# Designing a nanobody against collagen alpha-1(II)

The target is a segment of the human collagen alpha-1(II) chain.

Target sequence: GSMAQEAGSCVQDGQRYNDKDVWKPEPCRICVCDTGTVLCDDIICEDVKDCLSPEIPFGECCPICPTDLATASG

Starting nanobody, numbered sequentially along the chain: QVQLVESGGGLVRTGGSLRLSCAASGSIGYNYDTKWYRQAPGLQREWIATIRSSGRTEYASSVEGRFTGSRENEETVYLYLNNLEPEDTAVYYCEVYIRALDLSYWGQGTQVTVSS

The predicted pose of the binder on its target:
């Protein structure tokens, strides 16, 4: 296929991405296609202090606190 | 590409409540912050709330205690607007901020109108 069929598209590891697409090649790495250039970085996890049961969802790098998602003040 | 849709705006009387939603498409997972802003006519856009990827929240002093944000799942964040006042009338925008990439995506906004 054409490597430049859409202006600003990208190819990584044989996969085609449109401009502004975001994907995760690995659970702790995230990439964007920026006008023909693949830009990637590592995901930095935030602490989930005060969480009774933190969990890392499938395919994710960082823990979340499911019960803390709807936290009201107080 | 990541696309955002805000919804839930409308006309409500003083003291009323609304629930805004910000739905992000594009399968970006959990690793983004959702930030809420509002803009009244003729004024600068104002930050009002952040719902972090972890679920933790921060609020501007102008809305703290009245507005509550929560993440429903990978794609959807809600902002509950309570005890609304006419001064809360504005277009409300969500921003998805992907910290690892220092990259933001914006919705087109949803109108909130609070009548006396």
């Amino acid at each position: 296929g054409s490597m430049a069929q859409e202006a600003g598209s990208c190819v990584q590891d044989g996969q085609r991405y449109n401009d502004k697409d975001v994907w995760k090649p690995e659970p702790c790495r995230i990439c964007v296609c920026d006008t023909g250039t693949v830009l990637c970085d590592d995901i930095i996890c935030e602490d989930v202090k005060d969480c009774l049961s933190p969990e890392i969802p499938f395919g994710e790098c960082c823990p979340i606190c499911p019960t803390d998602l709807a936290t009201a003040s107080g | 590409q990541v696309q955002l849709v805000e919804s839930g705006g409308g006309l409500v009387r003083t003291g009323g409540s609304l629930r805004l939603s910000c739905a992000a498409s594009g399968s970006i997972g959990y690793n983004y912050d959702t930030k809420w802003y509002r803009q009244a006519p003729g004024l600068q856009r104002e930050w009002i709330a952040t719902i972090r990827s972890s679920g933790r929240t921060e609020y501007a002093s102008s809305v703290e205690g009245r507005f509550t944000g929560s993440r429903e799942n990978e794609e959807t964040v809600y902002l509950y607007l309570n005890n609304l006042e006419p001064e809360d009338t504005a277009v409300y925008y969500c921003e998805v901020y992907i910290r690892a990439l220092d990259l933001s995506y914006w919705g087109q906004g949803t109108q909130v109108t609070v009548s006396s």

All structures and binding effects here come from computational prediction, and none is measured.

## Mutant 1

Problem: State how G29P and G55A together alter the binder's interaction with the target.

Solution: The predicted interaction is diminished, so the starting design remains the reference. In CDR1, Gly29 only grazes target Glu60, whereas Pro29 lies against target Val22, Trp23, Lys24 and Ile30. However, binder Ile28 loses target Val22 and binder Tyr30 loses target Pro57, suggesting that the rigid proline disturbs its neighbours. Binder position 55 makes no lasting contact either way.

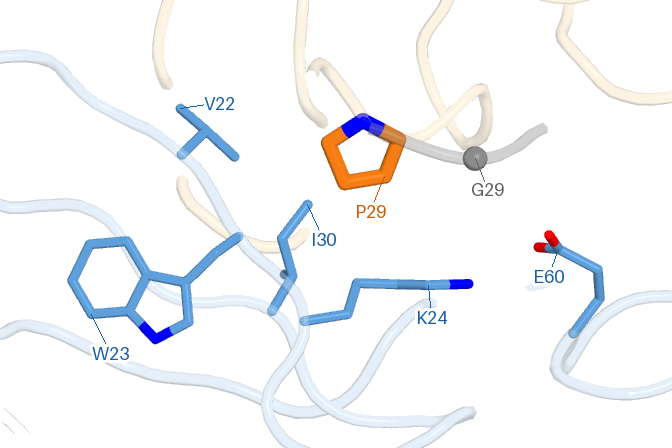
G29P is shown with the old residue gray, the new one orange, and target Val22, Trp23, Lys24, Ile30 and Glu60 blue. Throughout, dashed lines are the polar contacts of just the one model drawn; the description keeps to bonds found in a majority of the models.

## Mutant 2

Problem: For G26D, Y30W and S53K together, indicate the direction of any change in binding.

Solution: Downward: predicted binding deteriorates, and the reference stands. Binder Tyr30 originally rests on target Pro57, Glu60 and Ile64, while binder Gly26 and Ser53 make only glancing contact. The mutant has no reliable pose. Tryptophan may be too bulky for that site, but either new charge could also be responsible.

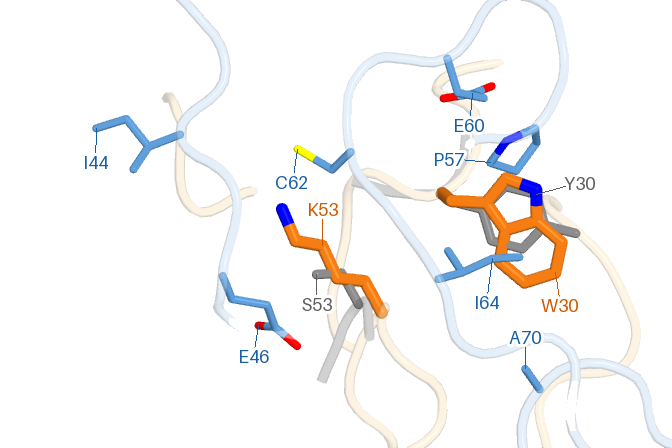
Y30W and S53K are shown with target Glu46, Pro57, Glu60 and Ile64.

## Mutant 3

Problem: Does the mutant carrying G55N and R56I lose or gain affinity relative to the reference?

Solution: It gains predicted affinity and becomes the reference. In CDR2, Gly55 has no stable contact, but Asn55 touches target Cys65 and hydrogen bonds to its backbone. Binder Arg56 only brushes target Asp50, whereas Ile56 sits against nonpolar target Val48. Binder Ser54 also reaches Val48, and binder Arg71 gains a backbone hydrogen bond to target Thr67. Together, the mutations appear to seat CDR2 more closely.

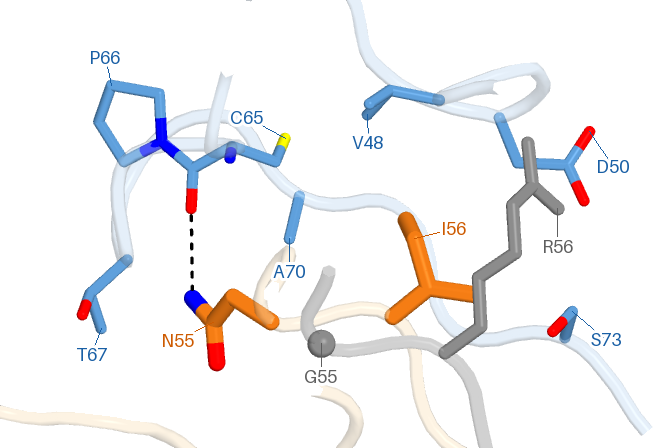
G55N and R56I are shown with target Val48, Asp50, Cys65 and Thr67.

## Mutant 4

Problem: State how S54A, Y59G and A100Q alter the interaction.

Solution: They leave the predicted interaction essentially unaltered and are not kept. Binder Ala54 preserves serine's contact with target Val48 and its hydrogen bond with target Cys65, which needs only backbone atoms. Binder Gln100 adds target Ile30 to alanine's contact with Ile43, while binder position 59 stays unengaged. Losses elsewhere, including binder Ile56 against target Val48, may offset the gains.

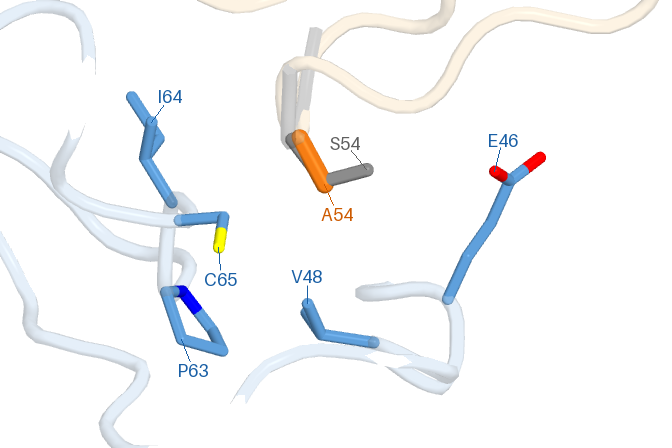
S54A is shown with target Val48, Ile64 and Cys65.

## Mutant 5

Problem: For I56W with T57Y, indicate the direction of any change in binding.

Solution: No clear change is predicted, and the reference stays. Binder Trp56 gives up isoleucine's contact with target Val48 and merely skims target Glu46, while binder position 57 has no steady partner. New hydrogen bonding from binder Ser54 to target Asp68 may compensate.

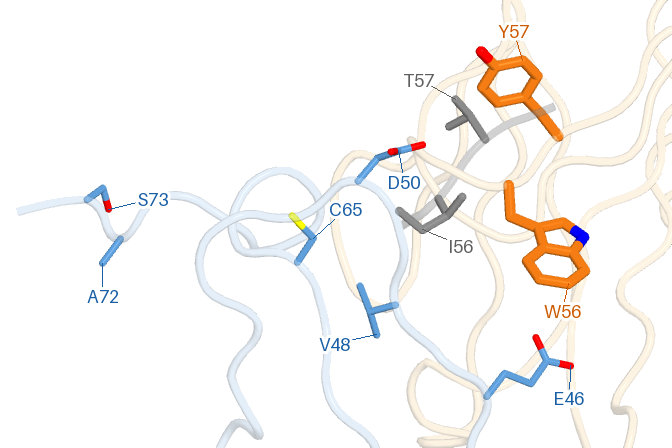
I56W and T57Y are shown with target Glu46, Val48 and Cys65.

## Mutant 6

Problem: Does the binder lose or gain affinity with I28L and N55G?

Solution: Neither: predicted affinity is about the same, and the reference is retained. Binder Leu28 covers target Val22 as isoleucine does, while binder Gly55 loses asparagine's hydrogen bond to target Cys65. That bond alone therefore seems unlikely to explain the gain in mutant 3.

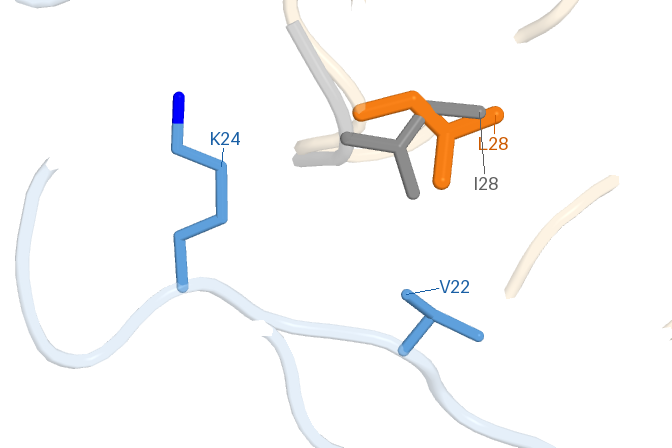
I28L is shown with target Val22 and Lys24.

## Mutant 7

Problem: State how S54A, I56S and L101R alter the interaction.

Solution: The predicted interaction is greatly diminished, and the mutations are dropped. The binder docks differently, with positions 54 and 56 leaving target Val48 for target Asp34. Binder Leu101, in CDR3, lies on target Ile30, Cys31 and Val32, whereas Arg101 meets target Ile44 and forms a salt bridge with target Glu46. A charge plausibly suits leucine's hydrophobic site poorly, although I56S may contribute.

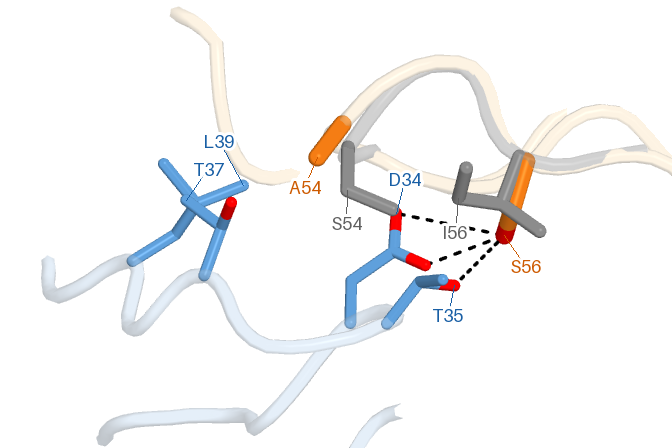
S54A and I56S are shown with target Asp34, Thr35, Thr37 and Leu39, with the reference binder superimposed.

## Mutant 8

Problem: For E58A with Y105E, which way does binding move, if at all?

Solution: Sharply downward in the prediction, so the reference holds. Binder Tyr105 covers target Val22 and hydrogen bonds to the backbone of target Lys20, while binder Glu58 has no persistent contact. The mutant cannot be placed with confidence. A carboxylate beside nonpolar Val22 may be unfavorable, but removing Glu58 could matter too.

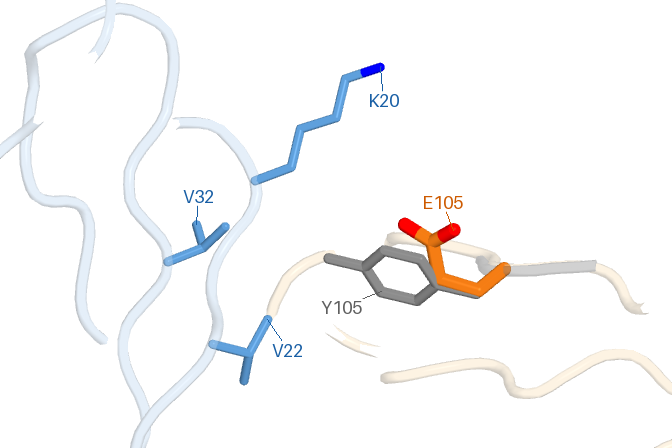
Y105E is overlaid on the reference pose with target Lys20, Val22 and Val32.

## Mutant 9

Problem: Is affinity lost or gained with G29D, N31W and L103F?

Solution: Much predicted affinity is lost, and the reference is unchanged. Binder Trp31 leans on target Glu60, giving up asparagine's hydrogen bond to it and contact with target Ile43. Binder Asp29 hardly meets the target, and binder Phe103 keeps target Val32 while adding Lys20. The pose shifts, taking binder Val2 and Ile28 off target Val22, perhaps because the larger side chains crowd the interface.

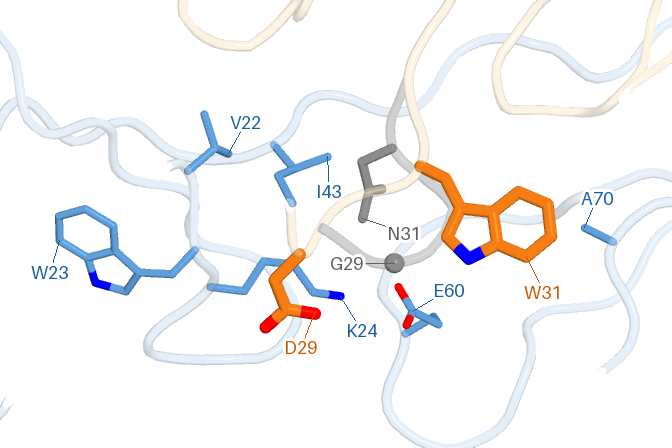
G29D and N31W are shown with target Val22, Lys24, Ile43 and Glu60.

## Mutant 10

Problem: State how T57N and A100V alter the interaction.

Solution: The modelled interaction is diminished, and neither is kept. Binder Ala100 touches target Ile43, but Val100 meets target Asp41 instead, and binder Arg52 loses its salt bridge with target Glu46. Binder position 57 remains unengaged. Since glutamine is tolerated at 100, valine's branching near the backbone is a likelier difficulty than size.

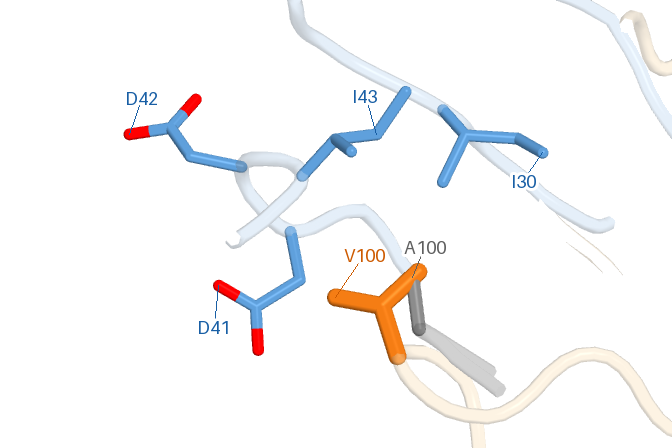
A100V is shown with target Ile30, Asp41 and Ile43.

## Mutant 11

Problem: For L103M with Y105Q, indicate the direction of any change in binding.

Solution: Computed binding stays about level, and the reference remains. Binder Met103 preserves leucine's hydrophobic contact with target Val32. Binder Gln105 loses tyrosine's contacts with target Lys20 and Val22, so an aromatic ring there appears dispensable.

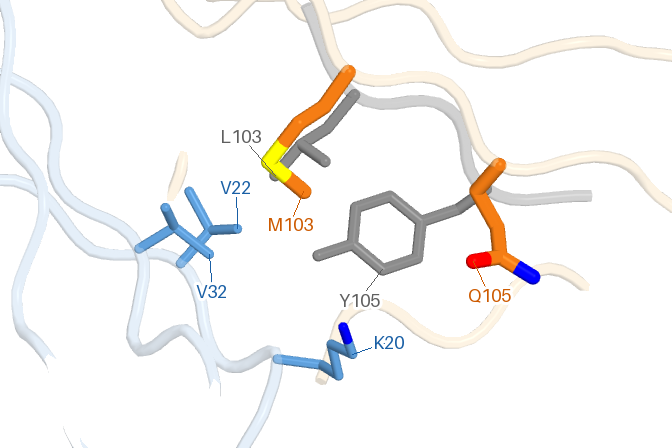
L103M and Y105Q are shown with target Lys20, Val22 and Val32.

## Mutant 12

Problem: Does the mutant carrying N31D and S54T lose or gain affinity?

Solution: It gains predicted affinity and becomes the reference. Binder Asp31 keeps target Ile43 and forms a salt bridge with target Lys24, although asparagine's hydrogen bond to target Glu60 gives way to a close approach of like charges. Binder Thr54 retains serine's contacts with target Val48 and Cys65. The salt bridge is a plausible source of the gain, but neither mutation is tested alone.

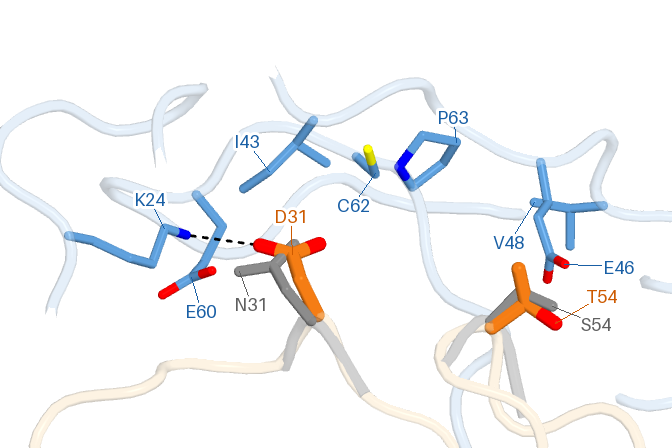
N31D and S54T are shown with target Lys24, Ile43, Val48 and Glu60.

## Mutant 13

Problem: State how I28L and E58N alter the interaction.

Solution: The predicted interaction is greatly diminished, with no trustworthy pose, and both are discarded. Binder Ile28 contacts target Val22, as leucine also does in mutant 6. Suspicion therefore falls on E58N, although binder Glu58 has no steady target contact to explain the loss.

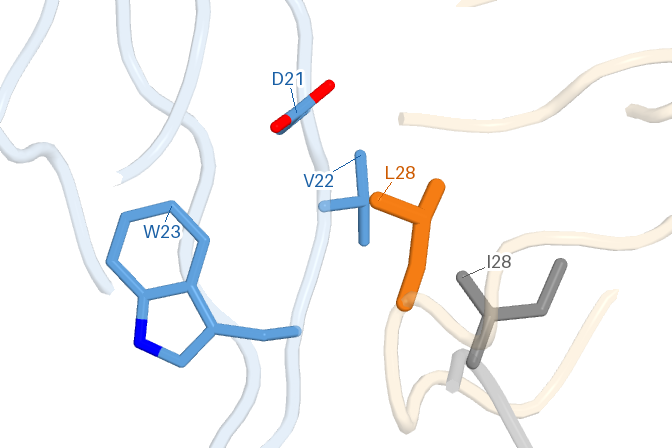
I28L is overlaid on the reference pose with target Asp21, Val22 and Trp23.

## Mutant 14

Problem: For I28L, T54M and E58M, indicate the direction of any change in binding.

Solution: Downward: predicted binding deteriorates severely, and the reference stands. Binder Leu28 keeps target Val22, and binder position 58 stays unengaged. Binder Met54 still touches target Val48 but loses the backbone hydrogen bond with target Cys65 as the pose shifts. Its longer side chain may displace CDR2, though Glu58 is again replaced.

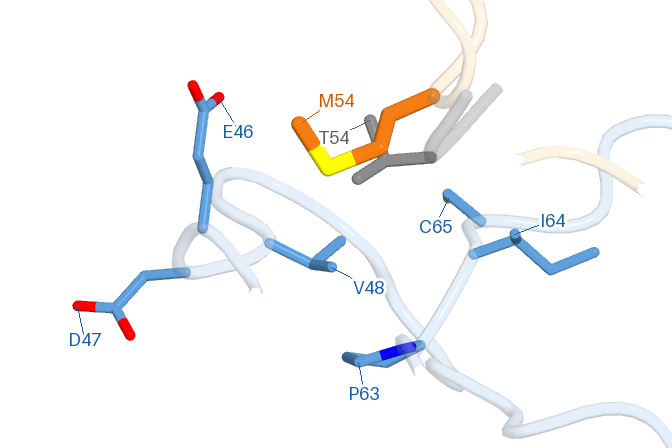
T54M is shown with target Val48, Ile64 and Cys65.

## Mutant 15

Problem: Do G29K and E58N raise or lower affinity?

Solution: They lower predicted affinity greatly and are not carried forward. Binder Gly29 lies just within reach of target Lys24 and Glu60, and no dependable pose emerges for the mutant. The loop may need glycine's small size or flexibility, but E58N also features in the large loss of mutant 13.

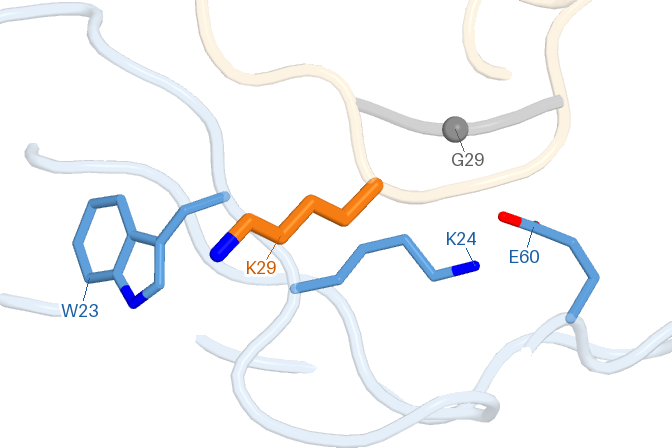
G29K is overlaid on the reference pose with target Trp23, Lys24 and Glu60.

## Mutant 16

Problem: State how I28Y and I98V alter the interaction.

Solution: The computed interaction is much diminished, so the reference stays. Binder Ile28 in CDR1 and Ile98 in CDR3 both press on target Val22, while the mutant's placement is uncertain. Enlarging one side chain and shortening the other may spoil their shared fit.

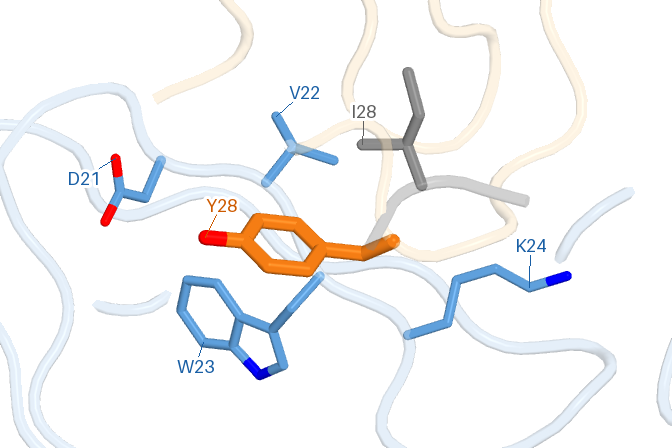
I28Y is overlaid on the reference pose with target Val22, Trp23 and Lys24.

## Mutant 17

Problem: For R52G with E58M, which way does binding move, if at all?

Solution: Steeply downward in the prediction, and neither is kept. No convincing pose is found. Glycine cannot reproduce the salt bridge from binder Arg52 to target Glu46, a reasonable explanation that cannot be separated from the replacement of binder Glu58.

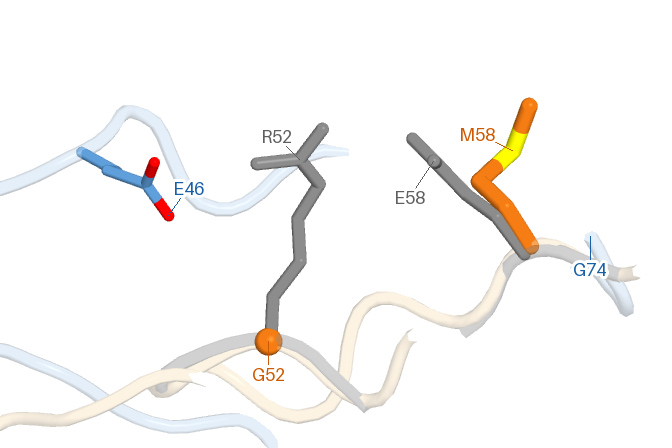
R52G and E58M are overlaid on the reference pose with target Glu46 and Gly74.

## Mutant 18

Problem: Does the binder lose or gain affinity with I28P, T57A and Y105W?

Solution: It gains predicted affinity, and this mutant becomes the reference. Binder Pro28 keeps isoleucine's contact with target Val22 and adds target Lys24 and Ile30, while binder Ile98 also reaches Ile30. Binder Trp105 stays on Val22 without tyrosine's hydrogen bond to target Lys20, and binder Ala57 gives up only marginal contacts. Fuller packing around target Val22 and Ile30 probably helps, but the credit belongs to the combination.

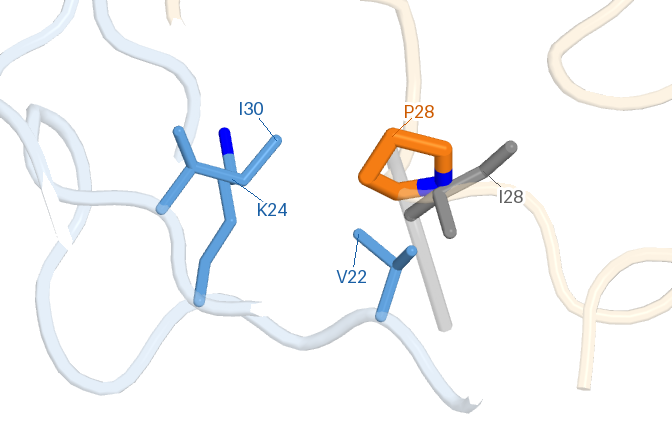
I28P is shown with target Val22, Lys24 and Ile30.

## Mutant 19

Problem: State how R99K and L103G alter the interaction.

Solution: The predicted interaction is greatly diminished, leaving no reliable pose, and the reference holds. Binder Arg99 forms a salt bridge with target Glu46, and binder Leu103 covers target Val32. Lysine keeps the charge but changes its geometry, while glycine removes the hydrophobic side chain. Either could account for the loss.

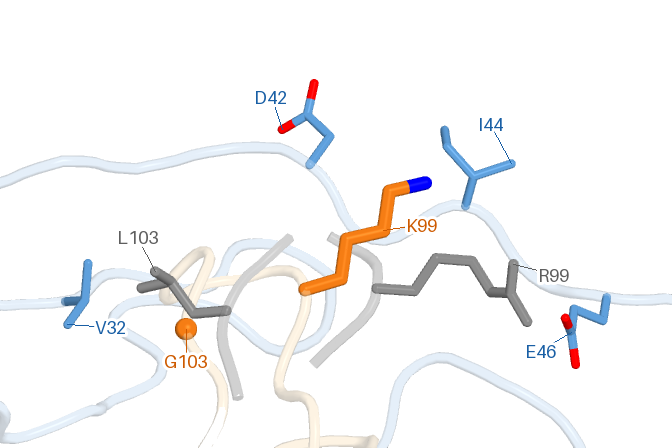
R99K and L103G are overlaid on the reference pose with target Val32 and Glu46.

## What the target wants from a binder

Mutant 18 is the best design overall. It carries I28P, N31D, S54T, G55N, R56I, T57A and Y105W, has a confidently modelled interface, and is predicted to bind far better than the start.

Final sequence: QVQLVESGGGLVRTGGSLRLSCAASGSPGYDYDTKWYRQAPGLQREWIATIRSTNIAEYASSVEGRFTGSRENEETVYLYLNNLEPEDTAVYYCEVYIRALDLSWWGQGTQVTVSS

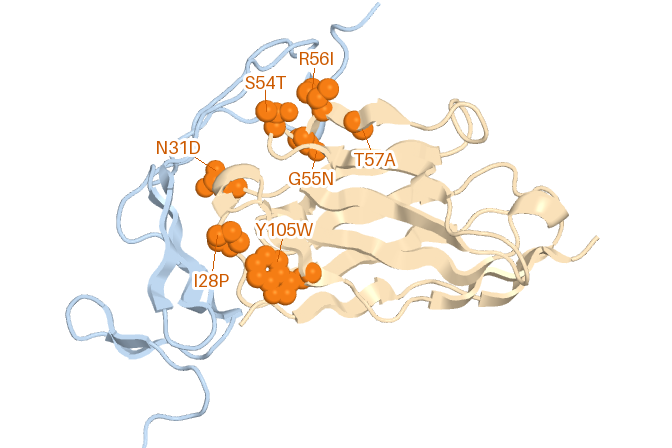
The final complex shows the target in pale blue and the binder in pale orange, with side chains that differ from the start as orange spheres.

Because every mutant combines mutations, preferences at single positions are inferences. The predictions favor hydrophobic cover for target Val22, Ile30 and Val32, supplied by binder Val2, Pro28, Ile98, Leu101, Leu103 and Trp105. Binder Tyr30 adds an aromatic surface against target Pro57 and Ile64, and binder Ala100 fits against target Ile43.

They also favor matched charges, with binder Asp31 facing target Lys24 and binder Arg52 and Arg99 facing target Glu46. In CDR2, a small residue at 54 touches target Val48 while pairing its backbone with target Cys65. Binder positions 55 to 57 are more permissive.

The predictions disfavor charge at binder positions 101 and 105, tyrosine at 28, tryptophan at 30 or 31, methionine at 54, valine at 100 and glycine at 103. They also favor leaving binder Gly29 and Glu58 alone: every mutant that replaces either fares worse, although neither makes a firm contact with the target.